# Mutating a nanobody against a PepSY domain-containing protein

The target is a PepSY domain-containing protein from Halotalea alkalilenta.

Target sequence: MALTWSIAPARAELDQNDALDLTEQGKILPLEEIIAQARHFHEGKLIEAMLEYHAPHYVYRLEILDEHGQVWDVLFDAASGERITTE

Starting nanobody, numbered sequentially along the chain: QVQLQESGGGLVQAGGSLRLSCAVSGSTLRILLLDWYRQAPGKQRELVASLLGSGLTLYADSVKGRFTITRDNAKNTVYLQMNSLKPEDTAVYYCHAIYRSASTFFGFDEYWGQGTQVTVSS

Co-folded model of the target and the binder:
Amino acid sequence: MALTWSIAPARAELDQNDALDLTEQGKILPLEEIIAQARHFHEGKLIEAMLEYHAPHYVYRLEILDEHGQVWDVLFDAASGERITTE
Amino acid sequence: QVQLQESGGGLVQAGGSLRLSCAVSGSTLRILLLDWYRQAPGKQRELVASLLGSGLTLYADSVKGRFTITRDNAKNTVYLQMNSLKPEDTAVYYCHAIYRSASTFFGFDEYWGQGTQVTVSS
């Protein structure tokens, strides 16, 4: 339990310009395709998305507000569009 | 601001066709995707068709081959062509859009139309 100090593993938030560059390079899927995938897993209102780098993978993190008022973080591999079921 | 207005609903006999329209007013910049949903009495709203900003179209299995989503960019209008209609297609049909927010990097704005009734009689 004391080995959690790696609070900065190879994981970083990327900005909009990075997301556009990576999409243009074909390294990640366009955000709208990830949104389409997310509808299969969570009903609710899409609040926000973030693009993160969890070396060596790019990850979309979507925040979804459900009908009960709970906010969920839903993760997708940005290259494949597949749901990441961790945590 | 952005408003979505559906039209083209009505009463039609089974086997018939209708074309729904969704006029988009306001800016169309930053549209990520455009959808048609439907809600039958006593059922949850369900996704019928999507047109993604990439041009990709997606359809529910129950409507594949019968419904076609298209967009006329000059008129800022989204269409749903519905052919070979069945009584189970009876529902209120809603236009829906997701925009990337202009004010936050990854925020979203969602807009819904008021709906148009489609009734398919046997």

All structures and binding effects here are computed predictions, with no experimental measurement behind them.

1. Does p.Leu33Ile + p.Arg100Leu + p.Gly107Arg hurt binding? No, it is predicted to help, and this variant replaces the starting design as the reference. In the binder's CDR1, Ile33 keeps leucine's contacts with target Ile35 and Arg39 and adds Glu32. In CDR3, Leu100 rests against target Gln16, which arginine only grazes, and Arg107 forms a salt bridge to target Glu48 that glycine cannot offer. Closer packing and the new charge pair may both contribute, although binder Ser50 loses its hydrogen bond to target Arg39.

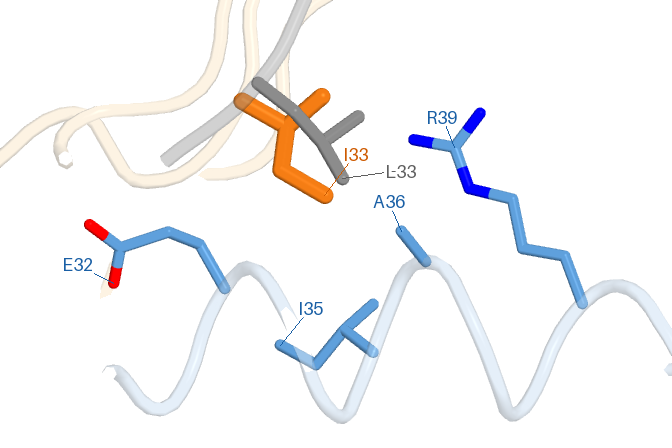
The p.Leu33Ile site, with the old side chain in gray, the new one in orange, and target Glu32, Ile35, Ala36 and Arg39 in blue. Each close-up shows one of several predicted models, with close polar atoms joined by dashes; the description keeps to bonds found in a majority of the models.

2. Is the p.Phe106Gly + p.Phe108Leu variant expected to keep, gain or lose binding? It is likely to keep it, and the reference stands. Glycine gives up all the side-chain packing of binder Phe106, including that with target Ala19 and Leu31, and binder Leu108 also falls short of Leu31. Both positions retain their backbone hydrogen bonds to the target strand, at Ala49 and Ile47. These may help hold the loop, but the contacts do not fully explain why so much packing can go.

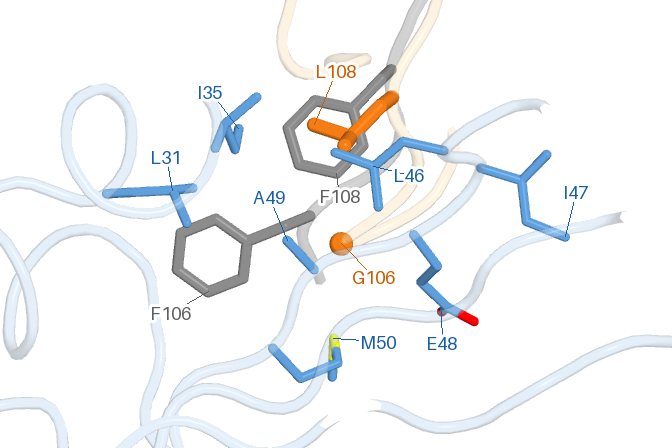
The p.Phe106Gly + p.Phe108Leu sites beside target Leu31, Ile35 and Leu46 through Met50.

3. After p.Leu58Val + p.Phe105Tyr, how well does the nanobody bind? By prediction, about as well as before, so neither mutation is kept. Binder Val58 loses a marginal contact with target Ala36. Binder Tyr105 preserves phenylalanine's contacts with target Gln16 and Glu48 and adds Met50, while the salt bridge from binder Arg107 disappears. The gains and losses may cancel.

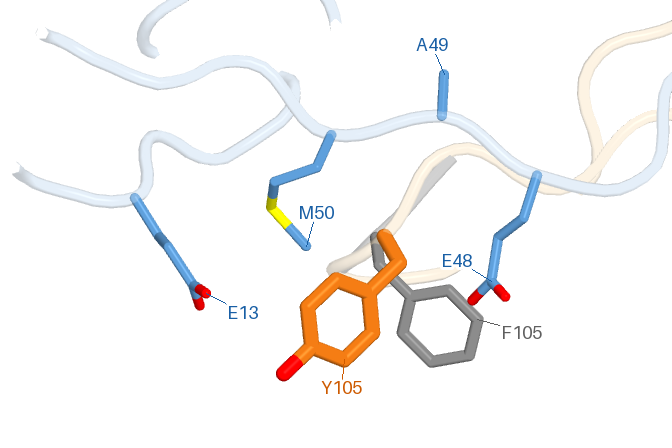
The p.Phe105Tyr site near target Glu48, Ala49 and Met50.

4. Is the p.Ile33Lys + p.Asp35Trp + p.Ser54Arg variant a weaker or stronger partner? Far weaker, the prediction suggests, and it is set aside. In the reference, binder Ile33 lies against the target helix, Asp35 pairs with target Arg39, and Ser54 hydrogen-bonds to target Glu32 and Glu33. The variant cannot be placed reliably, so its contacts are unknown. Putting a lysine near target Arg39 while removing that arginine's acidic partner is one plausible cause.

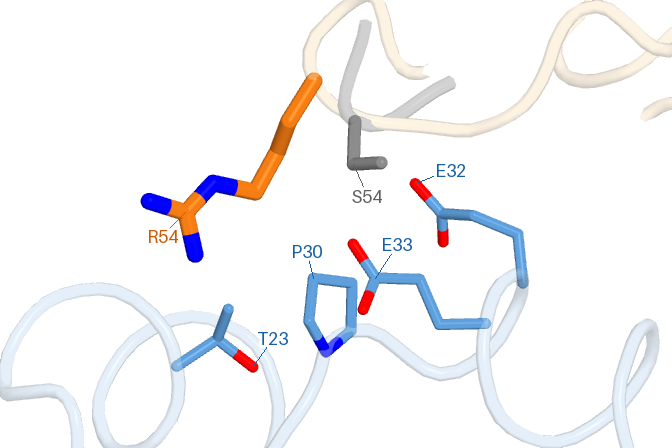
The p.Ser54Arg site, laid onto the reference's pose, with target Pro30, Glu32 and Glu33.

5. Does p.Leu56Asn + p.Thr104Asn hurt binding? No, predicted binding is essentially unchanged, and the reference stays. Binder position 56 trades packing against target Glu33 for a hydrogen bond to it, a natural role for an amide beside a carboxylate. Binder Thr104 only skims target Asp15 and Gln16, and Asn104 makes no lasting contact, so little seems to be at stake there.

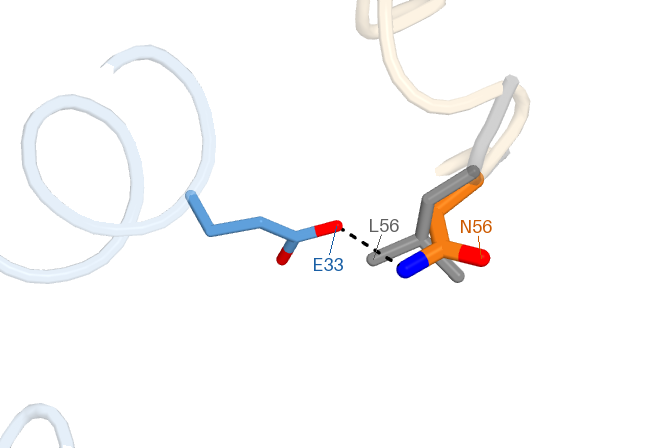
The p.Leu56Asn site next to target Glu33.

6. Should we expect p.Leu32Phe + p.Leu52Val to keep, gain or lose binding? A loss is expected, and the pair is dropped. Binder Leu52 spans Glu32, Glu33 and Ala36 on the target helix, whereas the shorter valine reaches only Glu32, and nearby binder Ser54 loses packing too. Binder position 32 makes only glancing contact with either side chain. Thinner coverage of the helix may be responsible, though neither mutation is tested alone.

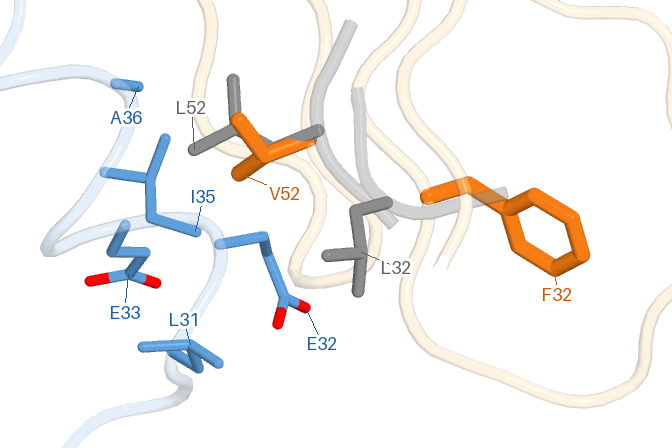
The p.Leu32Phe + p.Leu52Val sites along target Leu31, Glu32, Glu33, Ile35 and Ala36.

7. After p.Phe105Val + p.Phe106Ile + p.Phe108Asp, how well does the nanobody bind? Less well than before, according to the model, so the reference holds. Binder Val105 lacks the earlier backbone hydrogen bond to target Gln16, and Ile106 touches only target Leu31 and Ala49. Binder Phe108 sits among target Leu31, Ile35, Leu46 and Ile47, a patch that aspartate hardly engages. The backbone bonds to target Ile47 and Ala49 also vanish. A short, charged side chain presumably suits this oily surface poorly.

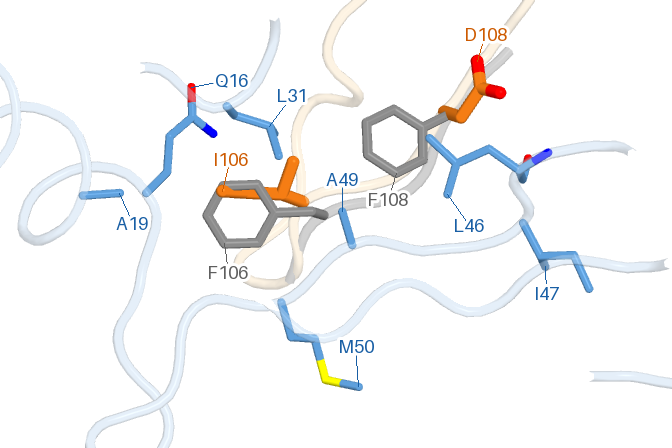
The p.Phe106Ile + p.Phe108Asp sites with target Gln16, Leu31, Leu46, Ile47 and Ala49.

8. Is the p.Leu29Glu + p.Gly53Ala variant a weaker or stronger partner? Stronger, it appears from the prediction, and it becomes the reference. Binder Ala53 settles against target Glu32, which glycine scarcely reaches, and binder Leu32 now meets target Leu31. Binder position 29 has no stable contact before or after. Alanine's methyl group may fill a small gap, but an indirect effect of the glutamate cannot be excluded.

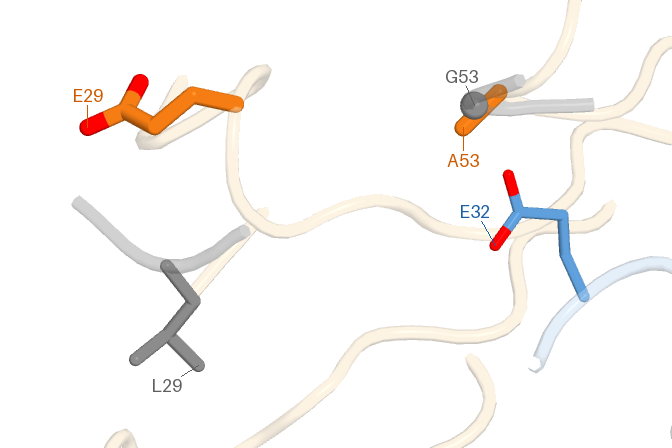
The p.Leu29Glu + p.Gly53Ala sites, shown with target Glu32.

9. Does p.Leu56Arg + p.Phe105Pro hurt binding? No, it is computed to help, and both mutations enter the new reference. Binder Arg56 turns simple packing against target Glu33 into a salt bridge. Binder Pro105 gives up a backbone hydrogen bond to target Gln16 and lies against Glu48 and Met50, while binder Ser103 gains a hydrogen bond and packing with that glutamine. Matching the helix's negative charge and stiffening CDR3 with proline are both reasonable explanations.

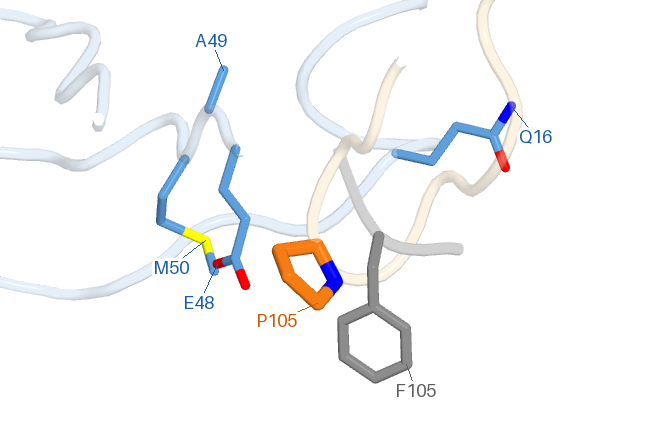
The p.Phe105Pro site with target Gln16, Glu48, Ala49 and Met50.

10. Is p.Ser50Leu + p.Phe108Ile + p.Glu110Phe expected to keep, gain or lose binding? It is expected to lose a great deal, and the reference remains. The mutations remove the binder hydroxyl that bonds to target Arg39, take the ring out of the hydrophobic patch around target Leu46, and replace an acid lying near target Lys45. Any of these could matter, but no dependable arrangement of the complex emerges to show what the new side chains do.

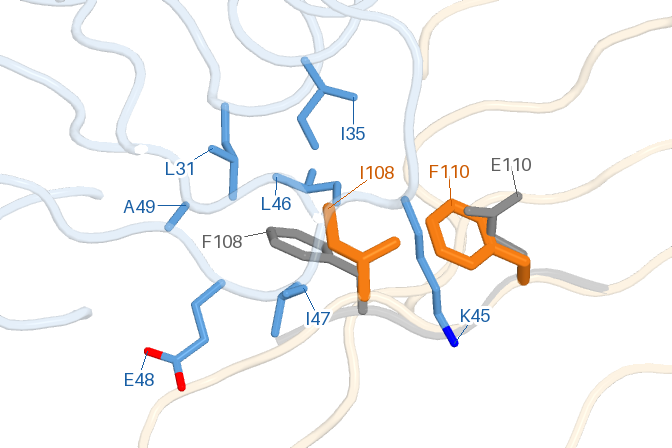
The p.Phe108Ile + p.Glu110Phe sites, laid onto the reference's pose, with target Leu31, Ile35 and Lys45 through Ala49.

11. After p.Leu52Lys + p.Ser54Arg, how well does the nanobody bind? Much less well in the prediction, so neither mutation is carried forward. Binder Lys52 makes a salt bridge with target Glu33, and Arg54 makes one with target Glu32. However, leucine's contact with target Ala36, serine's hydrogen bond to target Glu33 and the packing of binder Ala53 are all lost. Long, charged side chains may disturb a close fit, and stripping water from them can cost more than their salt bridges return.

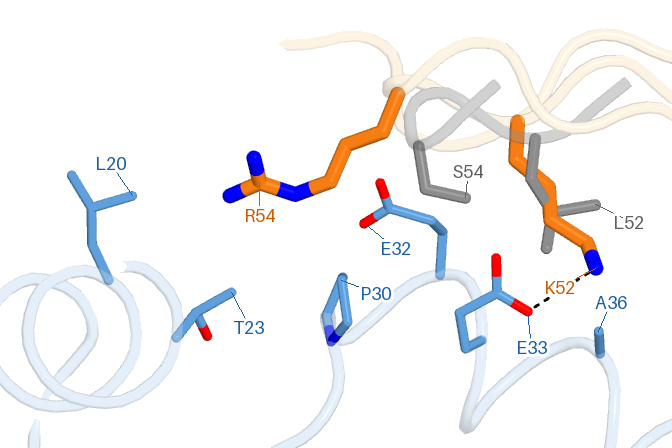
The p.Leu52Lys + p.Ser54Arg sites facing target Pro30, Glu32, Glu33 and Ala36.

12. Is the p.Ile33Asp + p.Pro105Tyr variant a weaker or stronger partner? Far weaker, as modelled, and it is discarded. Its position on the target is too uncertain for contacts to be read. Tyrosine at binder position 105 is tolerated in variant 3, so suspicion falls on Asp33. It replaces a hydrophobic side chain that touches target Glu32, Ile35 and Arg39, and its charge could be repelled by that glutamate.

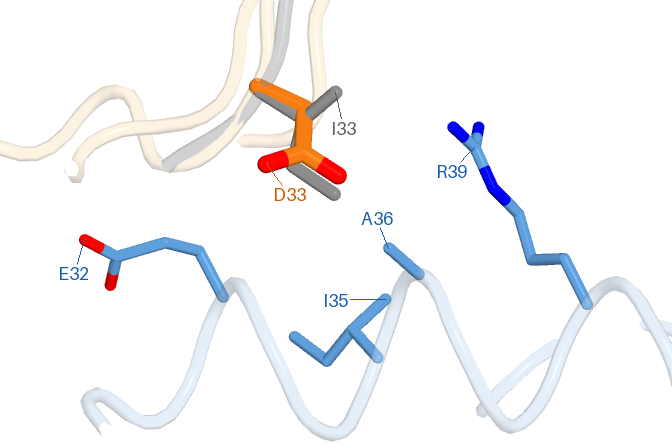
The p.Ile33Asp site, laid onto the reference's pose, with target Glu32, Ile35, Ala36 and Arg39.

13. Does p.Asp35Ser + p.Phe106Ile hurt binding? Yes, it is predicted to hurt, and the reference is unchanged. Binder Ser35 still hydrogen-bonds to target Arg39 but cannot match its charge as aspartate does. Binder Ile106 keeps the backbone bond to target Ala49 yet loses the ring's reach to Gln16, Ala19 and Tyr60. Since variant 2 tolerates losing that ring, the missing salt bridge is a plausible contributor, though isoleucine may bring its own cost.

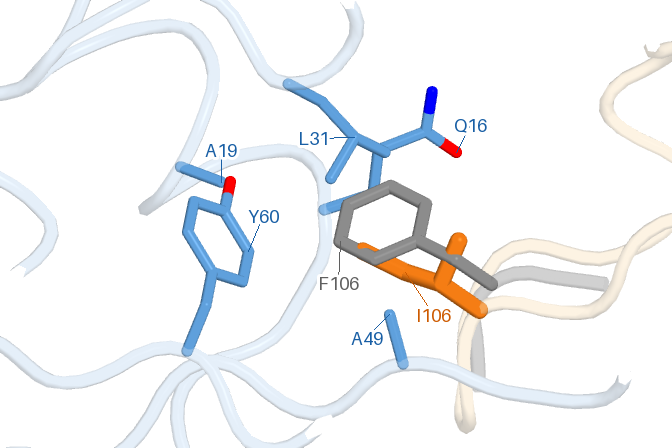
The p.Phe106Ile site among target Gln16, Ala19, Leu31, Ala49 and Tyr60.

14. Should p.Leu32Phe + p.Ser103Asn keep, gain or lose binding? A large loss is predicted, and the variant is not adopted. Binder Phe32 extends leucine's contact with target Leu31 to Glu32 and Ile35, and binder Asn103 engages target Gln16 much as serine does. Meanwhile, binder Leu52 and Ser54 both lose hold of target Glu33. The bulkier ring may nudge CDR2 off the helix, so added contact at one position need not improve the whole.

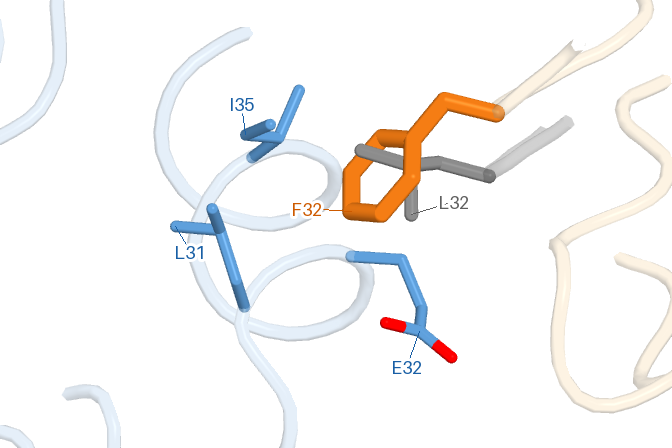
The p.Leu32Phe site beside target Leu31, Glu32 and Ile35.

15. After p.Ser54Asn + p.Phe106Leu + p.Phe108Leu, how well does the nanobody bind? Less well than before, by computation, and the reference stays. Binder Asn54 reproduces serine's contacts. Both leucines make backbone bonds to the target strand, but Leu106 packs only against target Gln16, and Leu108 only against target Ile35 and Leu46. Reduced hydrophobic coverage is a tempting explanation, but an incomplete one, because variant 2 loses both rings in an earlier background without evident cost.

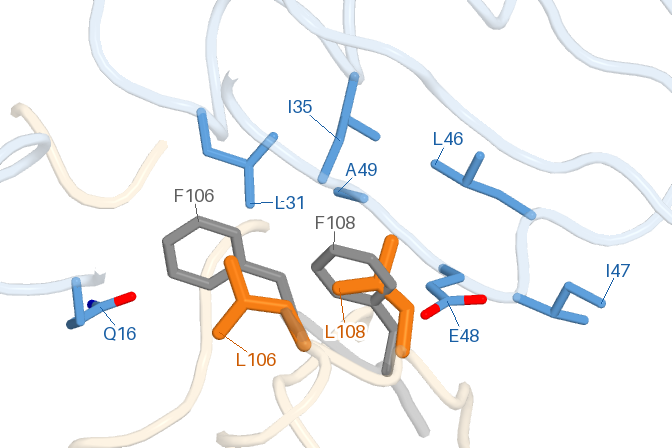
The p.Phe106Leu + p.Phe108Leu sites with target Gln16, Leu31, Ile35 and Leu46 through Ala49.

16. Is the p.Leu32Met + p.Leu52Arg variant a weaker or stronger partner? Much weaker, the model indicates, so it is left behind. Binder Met32 spreads from target Leu31 onto Glu32 and Ile35, while binder Arg52 gains a salt bridge to target Glu33 but leaves Ala36. Binder Ile33 and Ala53 both lose packing on the helix. As in variants 11 and 14, longer side chains here may unsettle their neighbours.

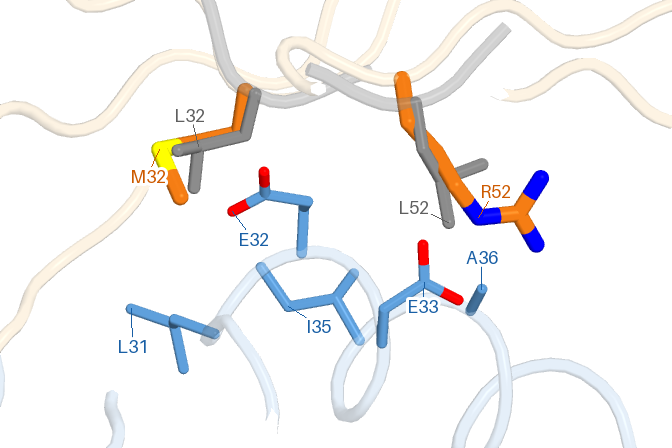
The p.Leu32Met + p.Leu52Arg sites along target Leu31, Glu32, Glu33, Ile35 and Ala36.

17. Does p.Ile33Ala + p.Phe108Leu hurt binding? Yes, predicted binding falls sharply, and the reference is retained. Binder Ala33 loses isoleucine's contacts with target Glu32 and Ile35 and merely brushes Arg39. Binder Leu108 covers less than the ring does, though its backbone bonds to target Ile47. That leucine also appears in variants 2 and 15 with milder outcomes, which suggests that shrinking position 33 accounts for much of the damage.

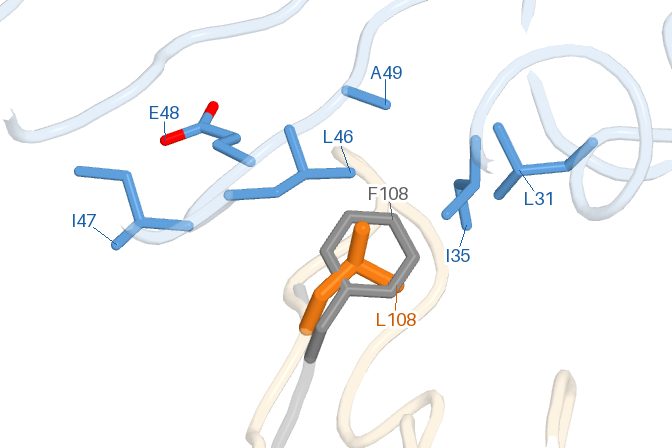
The p.Phe108Leu site beside target Leu31, Ile35 and Leu46 through Ala49.

18. Is the p.Leu32Val + p.Phe108Trp variant expected to keep, gain or lose binding? It is expected to lose binding and is passed over. Binder Val32 touches target Glu32 in place of Leu31. Binder Trp108 retains most of phenylalanine's partners but, despite its size, also loses target Leu31. In CDR2, binder Ala53 and Ser54 give up contacts with target Glu32. Both new residues are hydrophobic, so shape may be what matters.

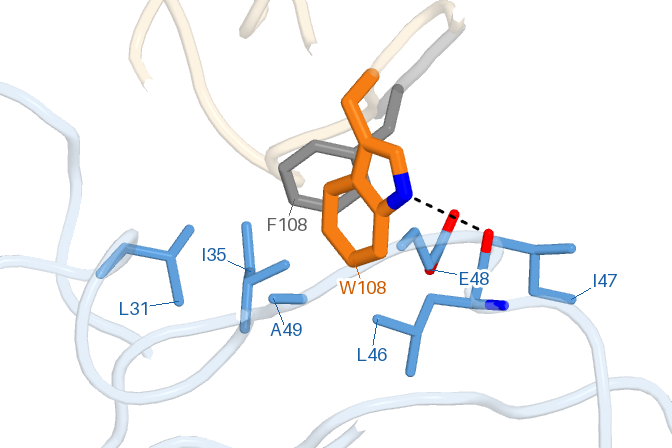
The p.Phe108Trp site with target Leu31, Ile35 and Leu46 through Ala49.

19. After p.Pro105Asn + p.Phe106Ile, how well does the nanobody bind? Predicted binding is poorer than before, and the reference stands. Binder Asn105 abandons proline's packing against target Glu48 and Met50 for a faint contact with Gln16. Binder Ile106 holds its backbone bond to target Ala49 but loses Ala19, Leu31 and Tyr60, and binder Ser103 releases target Gln16. Together, the mutations seem to loosen the tip of CDR3.

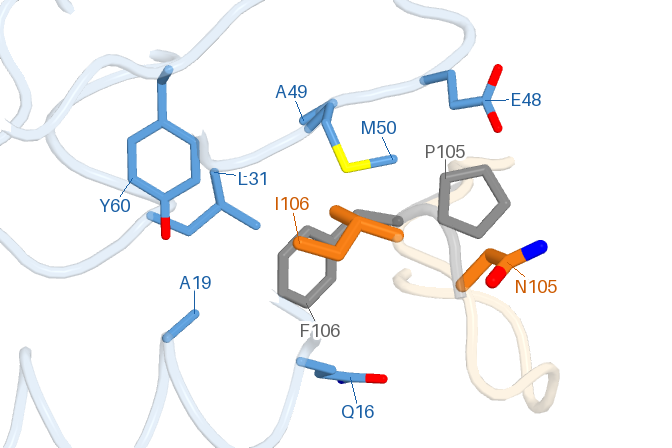
The p.Pro105Asn + p.Phe106Ile sites with target Gln16, Ala19, Leu31, Glu48, Met50 and Tyr60.

The best design overall is variant 9, which carries p.Leu29Glu + p.Leu33Ile + p.Gly53Ala + p.Leu56Arg + p.Arg100Leu + p.Phe105Pro + p.Gly107Arg. It is predicted to bind far better than the starting nanobody, and its interface is modelled with confidence.

Final sequence: QVQLQESGGGLVQAGGSLRLSCAVSGSTERILILDWYRQAPGKQRELVASLLASGRTLYADSVKGRFTITRDNAKNTVYLQMNSLKPEDTAVYYCHAIYLSASTPFRFDEYWGQGTQVTVSS

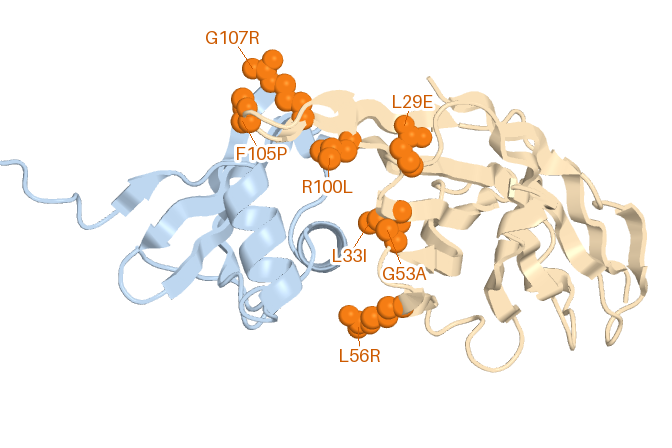
The whole final complex, with the target in pale blue, the binder in pale orange and the side chains that differ from the start as orange spheres.

What does this target want from a binder? Because the mutations come in groups, preferences at single positions are inferences. Along the target helix from Leu31 to Arg39, the predictions favor medium-sized aliphatic side chains at binder Leu32, Ile33 and Leu52, with the small Ala53 and Ser54 close against target Glu32. Around this packing, they favor complementary polar groups: binder Asp35 and Ser50 for target Arg39, binder Arg56 for target Glu33, and binder Arg107 for target Glu48.

Along the target strand from Leu46 to Met50, the predictions favor a CDR3 that pairs backbone to backbone with Ala49. Binder Pro105 lies over target Glu48 and Met50, binder Phe106 and Phe108 cover the hydrophobic surface around target Leu31, and binder Ser103 bonds to target Gln16. Phenylalanine is the best-supported choice at both 106 and 108, although one variant holds level without either ring.

The predictions disfavor variants with a charged or very small residue at binder position 33, an acid at 108, a replacement for Leu32, Asp35 or Leu52, or an arginine at 54. Above all, they disfavor gaining a salt bridge at the expense of close packing on the target helix.